# Interface mutations in a minibinder against a Bacillus DUF1878 domain-containing protein

Target sequence: MSIEKELELLKYQVYLLKKMVVNEEHPFFMYALDHNLDEKQVKMICKVLNVFSHRLTDDTDQNSNEYHQHVSEEDKQLYENFSILPEDLIKDEKPSIKEFELLKEKIFSDSINSKYLLLSLKRQHIQPKVCEFLLEELEASLD

Starting binder sequence: SEEELKRKYGKRGYRRLVRHNNRLFGILLRKITRLADKVTAEKDKDEAIEILKIIKNMALSVDFSKENLDEIARVMNEYIDKLRS

Computed backbone of the complex, before any changes:
Amino acid sequence: MSIEKELELLKYQVYLLKKMVVNEEHPFFMYALDHNLDEKQVKMICKVLNVFSHRLTDDTDQNSNEYHQHVSEEDKQLYENFSILPEDLIKDEKPSIKEFELLKEKIFSDSINSKYLLLSLKRQHIQPKVCEFLLEELEASLD
Amino acid sequence: SEEELKRKYGKRGYRRLVRHNNRLFGILLRKITRLADKVTAEKDKDEAIEILKIIKNMALSVDFSKENLDEIARVMNEYIDKLRS
């Protein structure tokens, strides 16, 4: 990684540290510091979980469909940055651990472990029901 | 302040907060020294000094204890001083 990109990463990590010195319990921010997750990666994984939450809560909810129809300009740039098509993410199908792992590989390096990533997100209360659903599927798939 | 934090969290809660913040300080110190080593190795003297000052200022912006902030400044100034010698 270039020094310029490492400075940008450090700037984000300092931002995370500023939040963490105010409040003790940020296990996902600690995970992000430990694995050098950058701001776009954190934003993207949180967006994936938010979309998965909508896909899990109601397969027939017309309001859920209306929510997903509007993609902000910031979100479009985020999707493009990771080569993720919004229509492949924003759909009526139930999410799965297989889908999550494919998205994870687009967002992160090969070194990011799905179980520990999901545990850190769940423990920080970032879409904990989605994280639990995916963790349960992960354990079943390992059998 | 120390006394204000002890009132808000109690004596035991304050100790836990101090341990937590010292852990975060250790994490930041390792990250800035690893980057400082790389900057010193890869950049020209004048450019390295400029980048080291940026790293120093970013790290000093975190609300750590005075003792920890003084240590950050000491470590970063040591990198800068070696380049100026």

The target is a DUF1878 domain-containing protein from Bacillus. Its largely helical site offers a hydrophobic strip running from I3 through L7, L10 and L17 to V21, bordered by M30, L33 and several charged residues. The 85-residue binder covers it with helices 2 and 3 and adjoining loops.

All structures and effects described here are computed, and none is measured experimentally. Each trial mutates the best design so far, called the baseline, and is compared with it. Mutations always refer to the binder.

## The polar margins

Trial 1 combines E4->R and R16->K, and predicted binding is essentially unchanged. Binder position 4 has no stable target contact with either side chain. At position 16, arginine forms a salt bridge with target E24, whereas the shorter lysine only grazes it. The starting design remains the baseline.

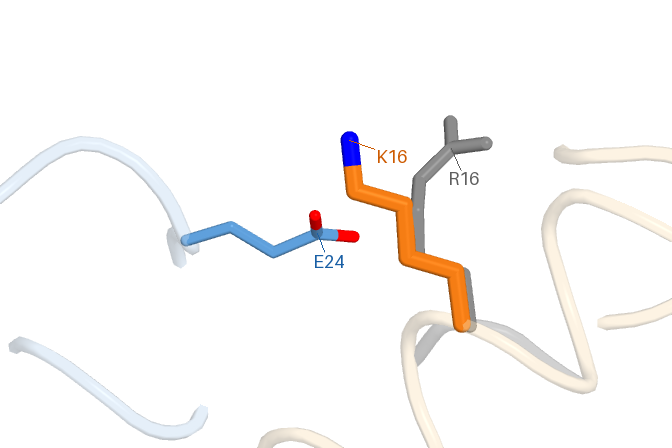
R16->K beside target E24, with the old side chain in gray, the new one in orange and the target residue in blue. The close-ups each come from a single predicted structure, whose polar contacts are dashed; only those that persist from model to model count as bonds in the text.

In trial 2, K43->R and S61->T are predicted to improve binding. In the binder loop, R43 still rests against target I3 and adds a salt bridge with target E4. On helix 3, T61 preserves serine's hydrogen bond to target K18, and elsewhere binder R16 gains packing against target E24. The added charge pair may help, but the two mutations are not tested separately. Both enter the baseline.

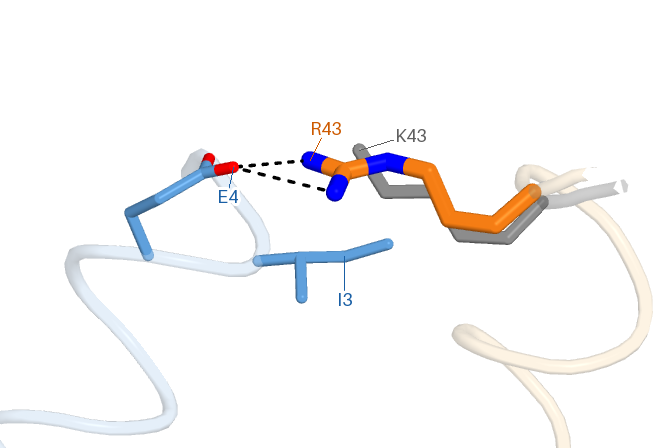
K43->R with target I3 and E4.

Trial 3 introduces H20->M and I51->V, which are predicted to weaken binding. On helix 2, binder H20 hydrogen-bonds to the backbone of target M20 and N23 and lies against N23 and E24. Methionine cannot donate such bonds and only brushes target M30, while binder R16 also loses its hold on E24. On helix 3, position 51 shifts from target I3 to L7. The lost polar network is a plausible cause, and neither mutation is kept.

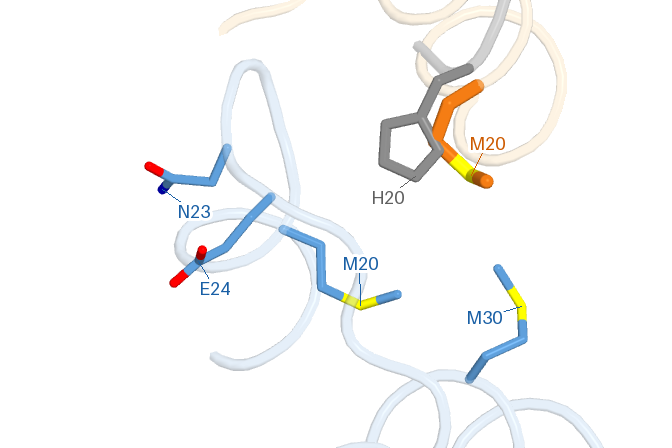
H20->M with target M20, N23, E24 and M30.

## Helices 2 and 3 along the hydrophobic strip and adjoining loop

Trial 4 makes the single mutation I27->L, and predicted binding is reduced. This helix 2 side chain trades contact with target M30 for contact with L33. Because the two isomers are similarly hydrophobic, shape probably accounts for the difference. Isoleucine stays.

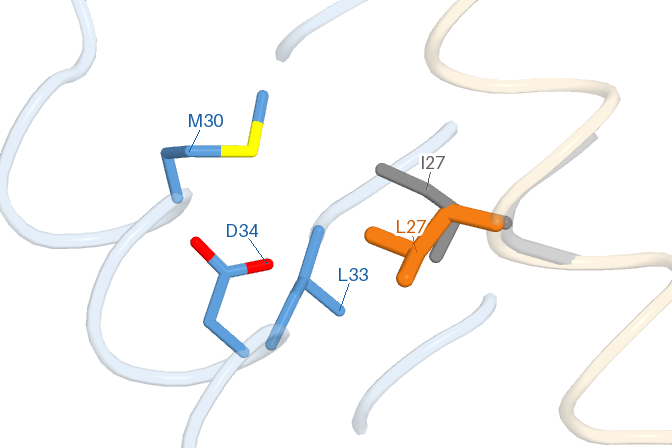
I27->L with target M30, L33 and D34.

In trial 5, Y9->F with R16->K is predicted to impair binding. Position 9, on helix 1, remains peripheral, skimming target V22 before and N23 after. Binder K16 loses both the packing and the salt bridge with target E24, and binder H20 loses its bond to the target N23 backbone. Since trial 1 tolerates lysine, the accompanying mutation or the changed baseline may matter. The pair is discarded.

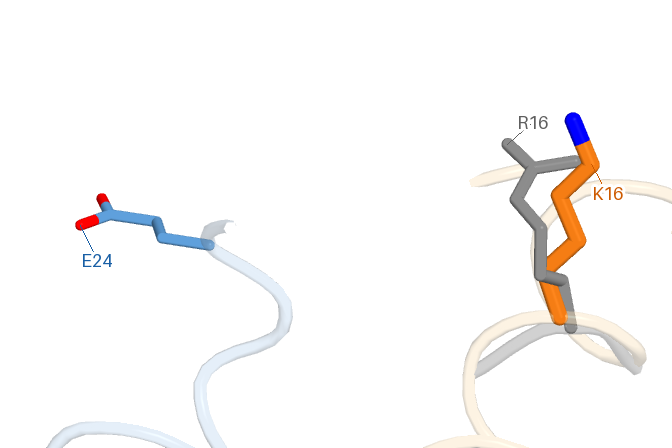
R16->K with target E24.

Trial 6 pairs R16->K with I55->F and is predicted to diminish binding. Binder position 16 again disengages from target E24, and the bond from binder H20 to target N23 disappears. On helix 3, F55 meets target L7 and L10 as isoleucine does, but binder L35 moves from L7 to L10, suggesting that the ring rearranges nearby packing. Either change could contribute, and the baseline stands.

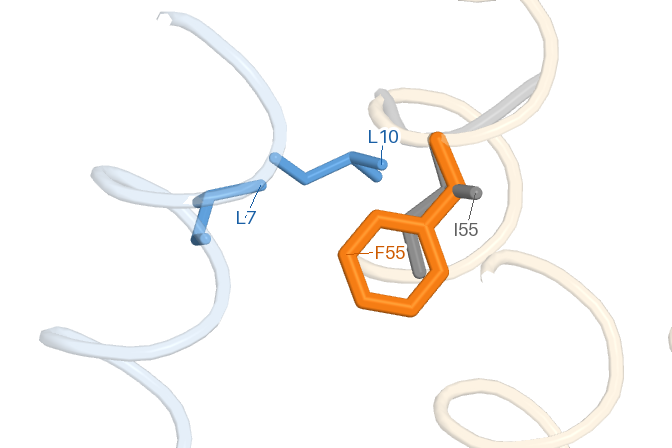
I55->F with target L7 and L10.

The mutations of trial 7, L17->M and D63->M, are predicted to be harmful. On helix 2, binder L17 lightly touches target V21, V22 and N23, whereas methionine holds no lasting contact. Binder loop position 63 stays at the fringe of target V21. These faint contacts explain little, although binder H20 again loses its bond to target N23. Neither mutation is retained.

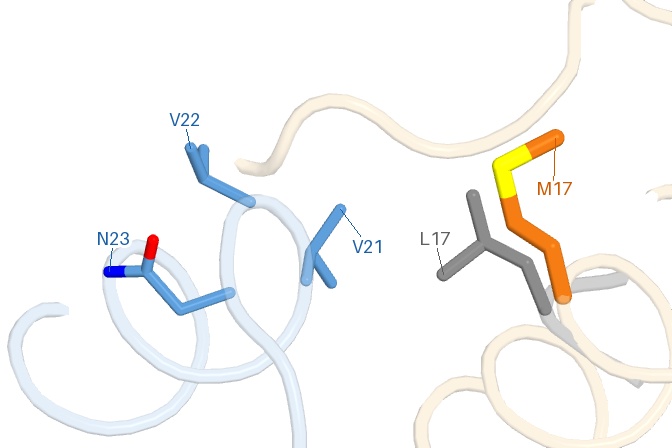
L17->M with target V21, V22 and N23.

With R16->N and I55->M in trial 8, predicted binding is reduced. Binder M55 keeps isoleucine's contacts with target L7 and L10. The short, neutral asparagine abandons target E24, and the bond between binder H20 and target N23 is lost. The visible losses thus lie at the target loop, though a cost from methionine cannot be excluded. The baseline is unchanged.

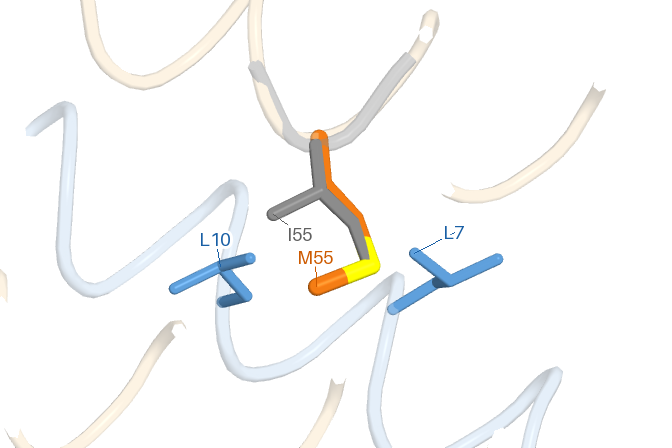
I55->M with target L7 and L10.

## The length of helix 2 and its following loop

Trial 9 combines R23->F and R43->E and is predicted to weaken binding greatly. In the baseline, binder R23 lies against target M30, while binder R43 contacts target I3 and pairs with E4. The mutant cannot be placed reliably on the target, so its contacts are unknown. Repulsion between the new glutamate and target E4 is plausible, but the phenylalanine may also contribute. Both are dropped.

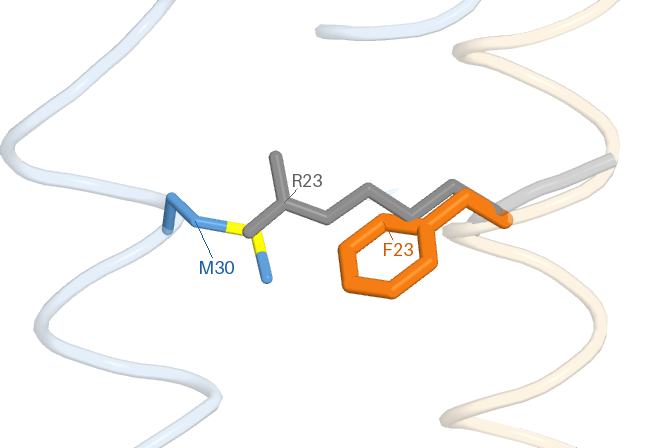
R23->F with target M30.

In trial 10, L35->I and E42->Q are predicted to impair binding severely. Beforehand, binder L35 sits against target E6 and L7, and binder E42 against target I3. The mutant yields no dependable model of the complex. Branching nearer the backbone at position 35 or loss of charge at 42 might disturb this end of helix 2, and neither change is kept.

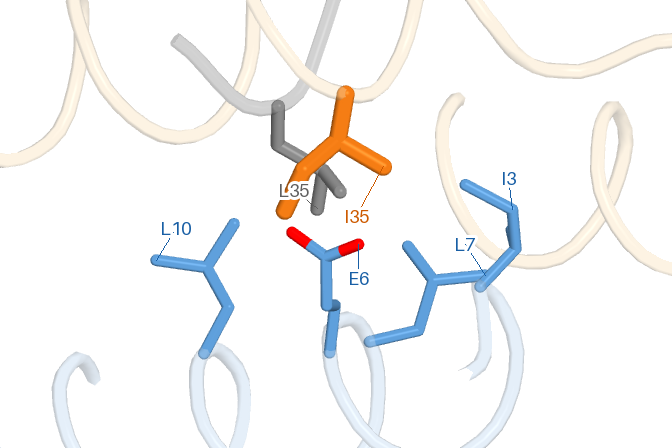
L35->I with target I3, E6, L7 and L10.

Trial 11 tests R16->Y alone, and predicted binding is sharply reduced. Tyrosine replaces the packing and salt bridge at target E24 with a hydrogen bond to target E25. Binder N21 gains a bond to the target V21 backbone, while binder R23 leaves target M30. The new bonds apparently fail to compensate for a rigid, neutral ring at this acidic edge. Arginine stays.

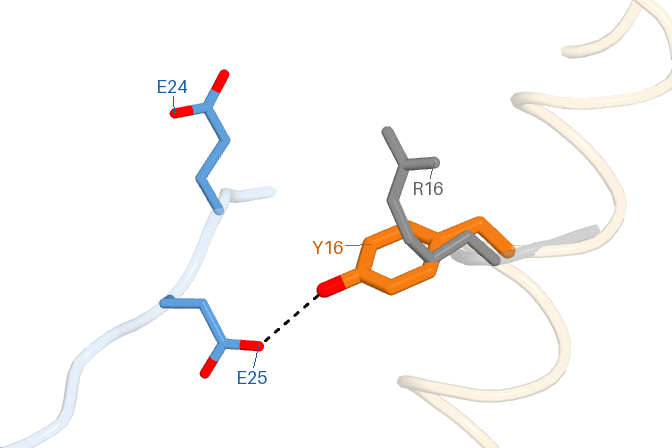
R16->Y with target E24 and E25.

Trial 12, with L24->Q and I54->L, is predicted to diminish binding. Binder L24 nestles among target L17, M20, V21 and M30, but glutamine retains only the first two. Position 54, on helix 3, has no persistent target contact in either form. A polar amide in a hydrophobic patch is the likelier cause, and the pair is set aside.

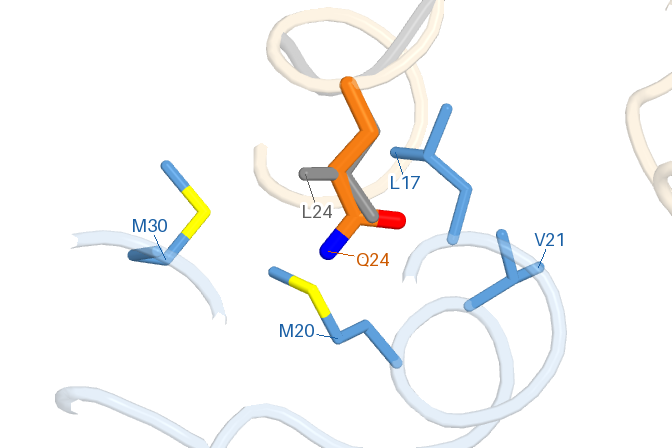
L24->Q with target L17, M20, V21 and M30.

In trial 13, I32->V and R43->K are predicted to boost binding. The smaller valine on helix 2 still touches target L10. Lysine, the starting residue at binder position 43, now keeps both the contact with target I3 and the salt bridge with target E4. The contacts are the same before and after, so they do not explain the gain. Both mutations join the baseline.

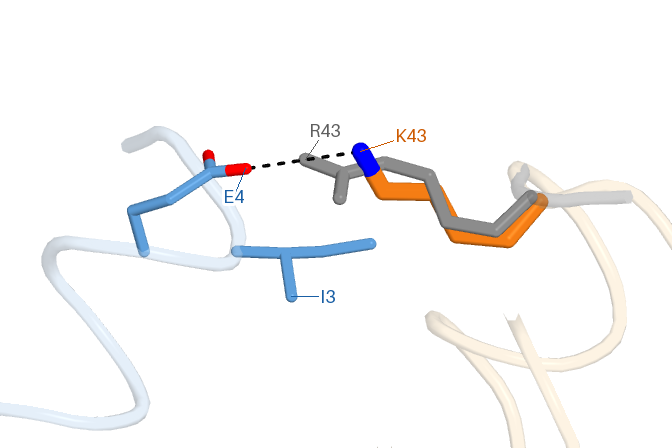
R43->K with target I3 and E4.

## The target-facing side of helix 2

Trial 14 makes V39->T, which is predicted to be very harmful. Binder V39 belongs to the cluster around target I3, and the mutant has no trustworthy bound arrangement. Threonine is nearly the same size but swaps a methyl group for a hydroxyl, suggesting that this position needs a nonpolar surface. Valine is retained.

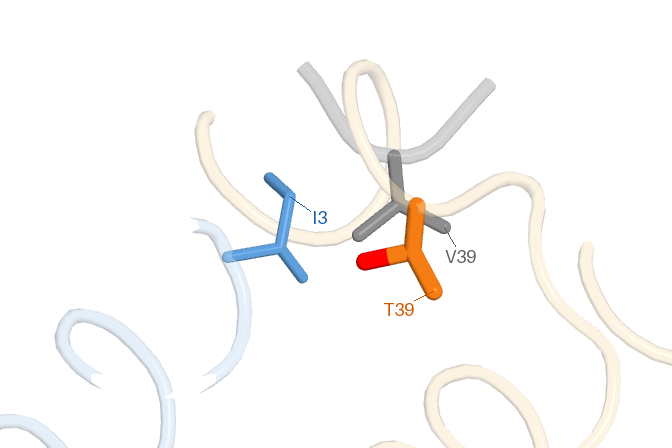
V39->T with target I3.

With E2->Q and K31->R in trial 15, predicted binding is greatly reduced. Binder position 2, on helix 1, makes no stable target contact either way. Binder R31 preserves lysine's hydrogen bonds to target N36 and the L33 backbone but loses its packing against Q13 and L33. The broader guanidinium group may fit poorly despite carrying the same charge, though it is not tested alone. The baseline stands.

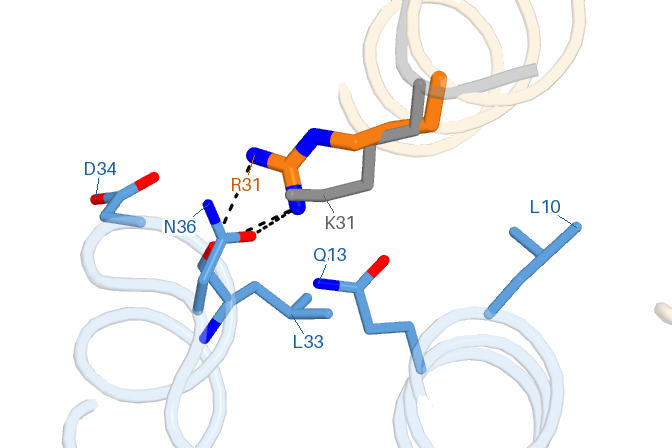
K31->R with target L10, Q13, L33, D34 and N36.

Trial 16 introduces N21->K, which is predicted to strengthen binding. Both side chains lie against target V21, and neighboring binder H20 now contacts that valine too. Lysine's longer aliphatic stem may help cover this hydrophobic residue while leaving its charge exposed to solvent. The mutation is kept.

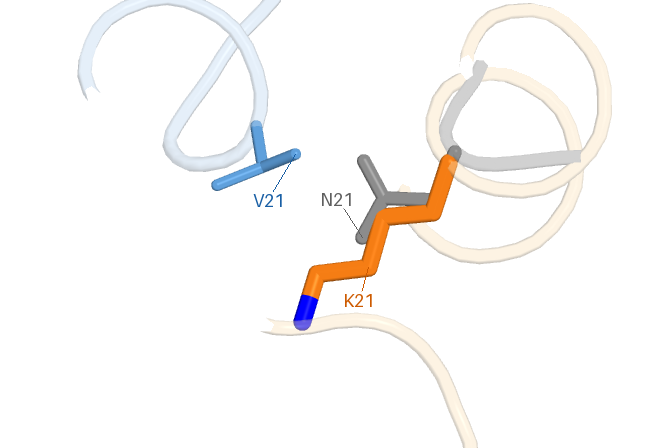
N21->K with target V21.

## The complete interface

The design from trial 16 is the best overall, with predicted binding greatly improved over the start. It carries N21->K, I32->V and S61->T, with position 43 restored to lysine.

Final binder sequence: SEEELKRKYGKRGYRRLVRHKNRLFGILLRKVTRLADKVTAEKDKDEAIEILKIIKNMALTVDFSKENLDEIARVMNEYIDKLRS

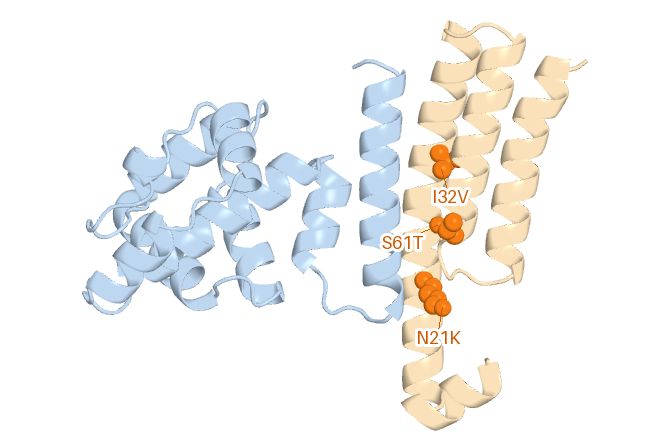
The final complex, with the target in pale blue, the binder in pale orange and side chains that differ from the start as orange spheres.

The predictions favor a closely fitted nonpolar face along the target's hydrophobic strip. Binder V39 and I51 cover target I3, while binder L35, I55 and M58 span target L7 and L10. Binder L24, I27, L28, V62 and F64 cover the patch formed by target L17, M20, V21 and M30. Lysine is preferred over asparagine at binder position 21, and valine is accommodated at 32.

Around this face, the models favor positive side chains opposite the target's glutamates: binder R16 at E24, K38 at E6, and lysine or arginine at position 43 near E4. Hydrogen bonds complete the rim, from binder H20 to the target M20 and N23 backbone, binder K31 to target L33 and N36, and binder T61 to target K18.

The clearest changes to avoid, each predicted to impair binding on its own, are threonine at binder position 39, tyrosine at 16 and leucine at 27. Paired mutations argue less directly against a polar residue at 24, an acidic one at 43, methionine at 20, arginine at 31 and isoleucine at 35. Similar size or charge alone does not ensure that predicted binding is preserved.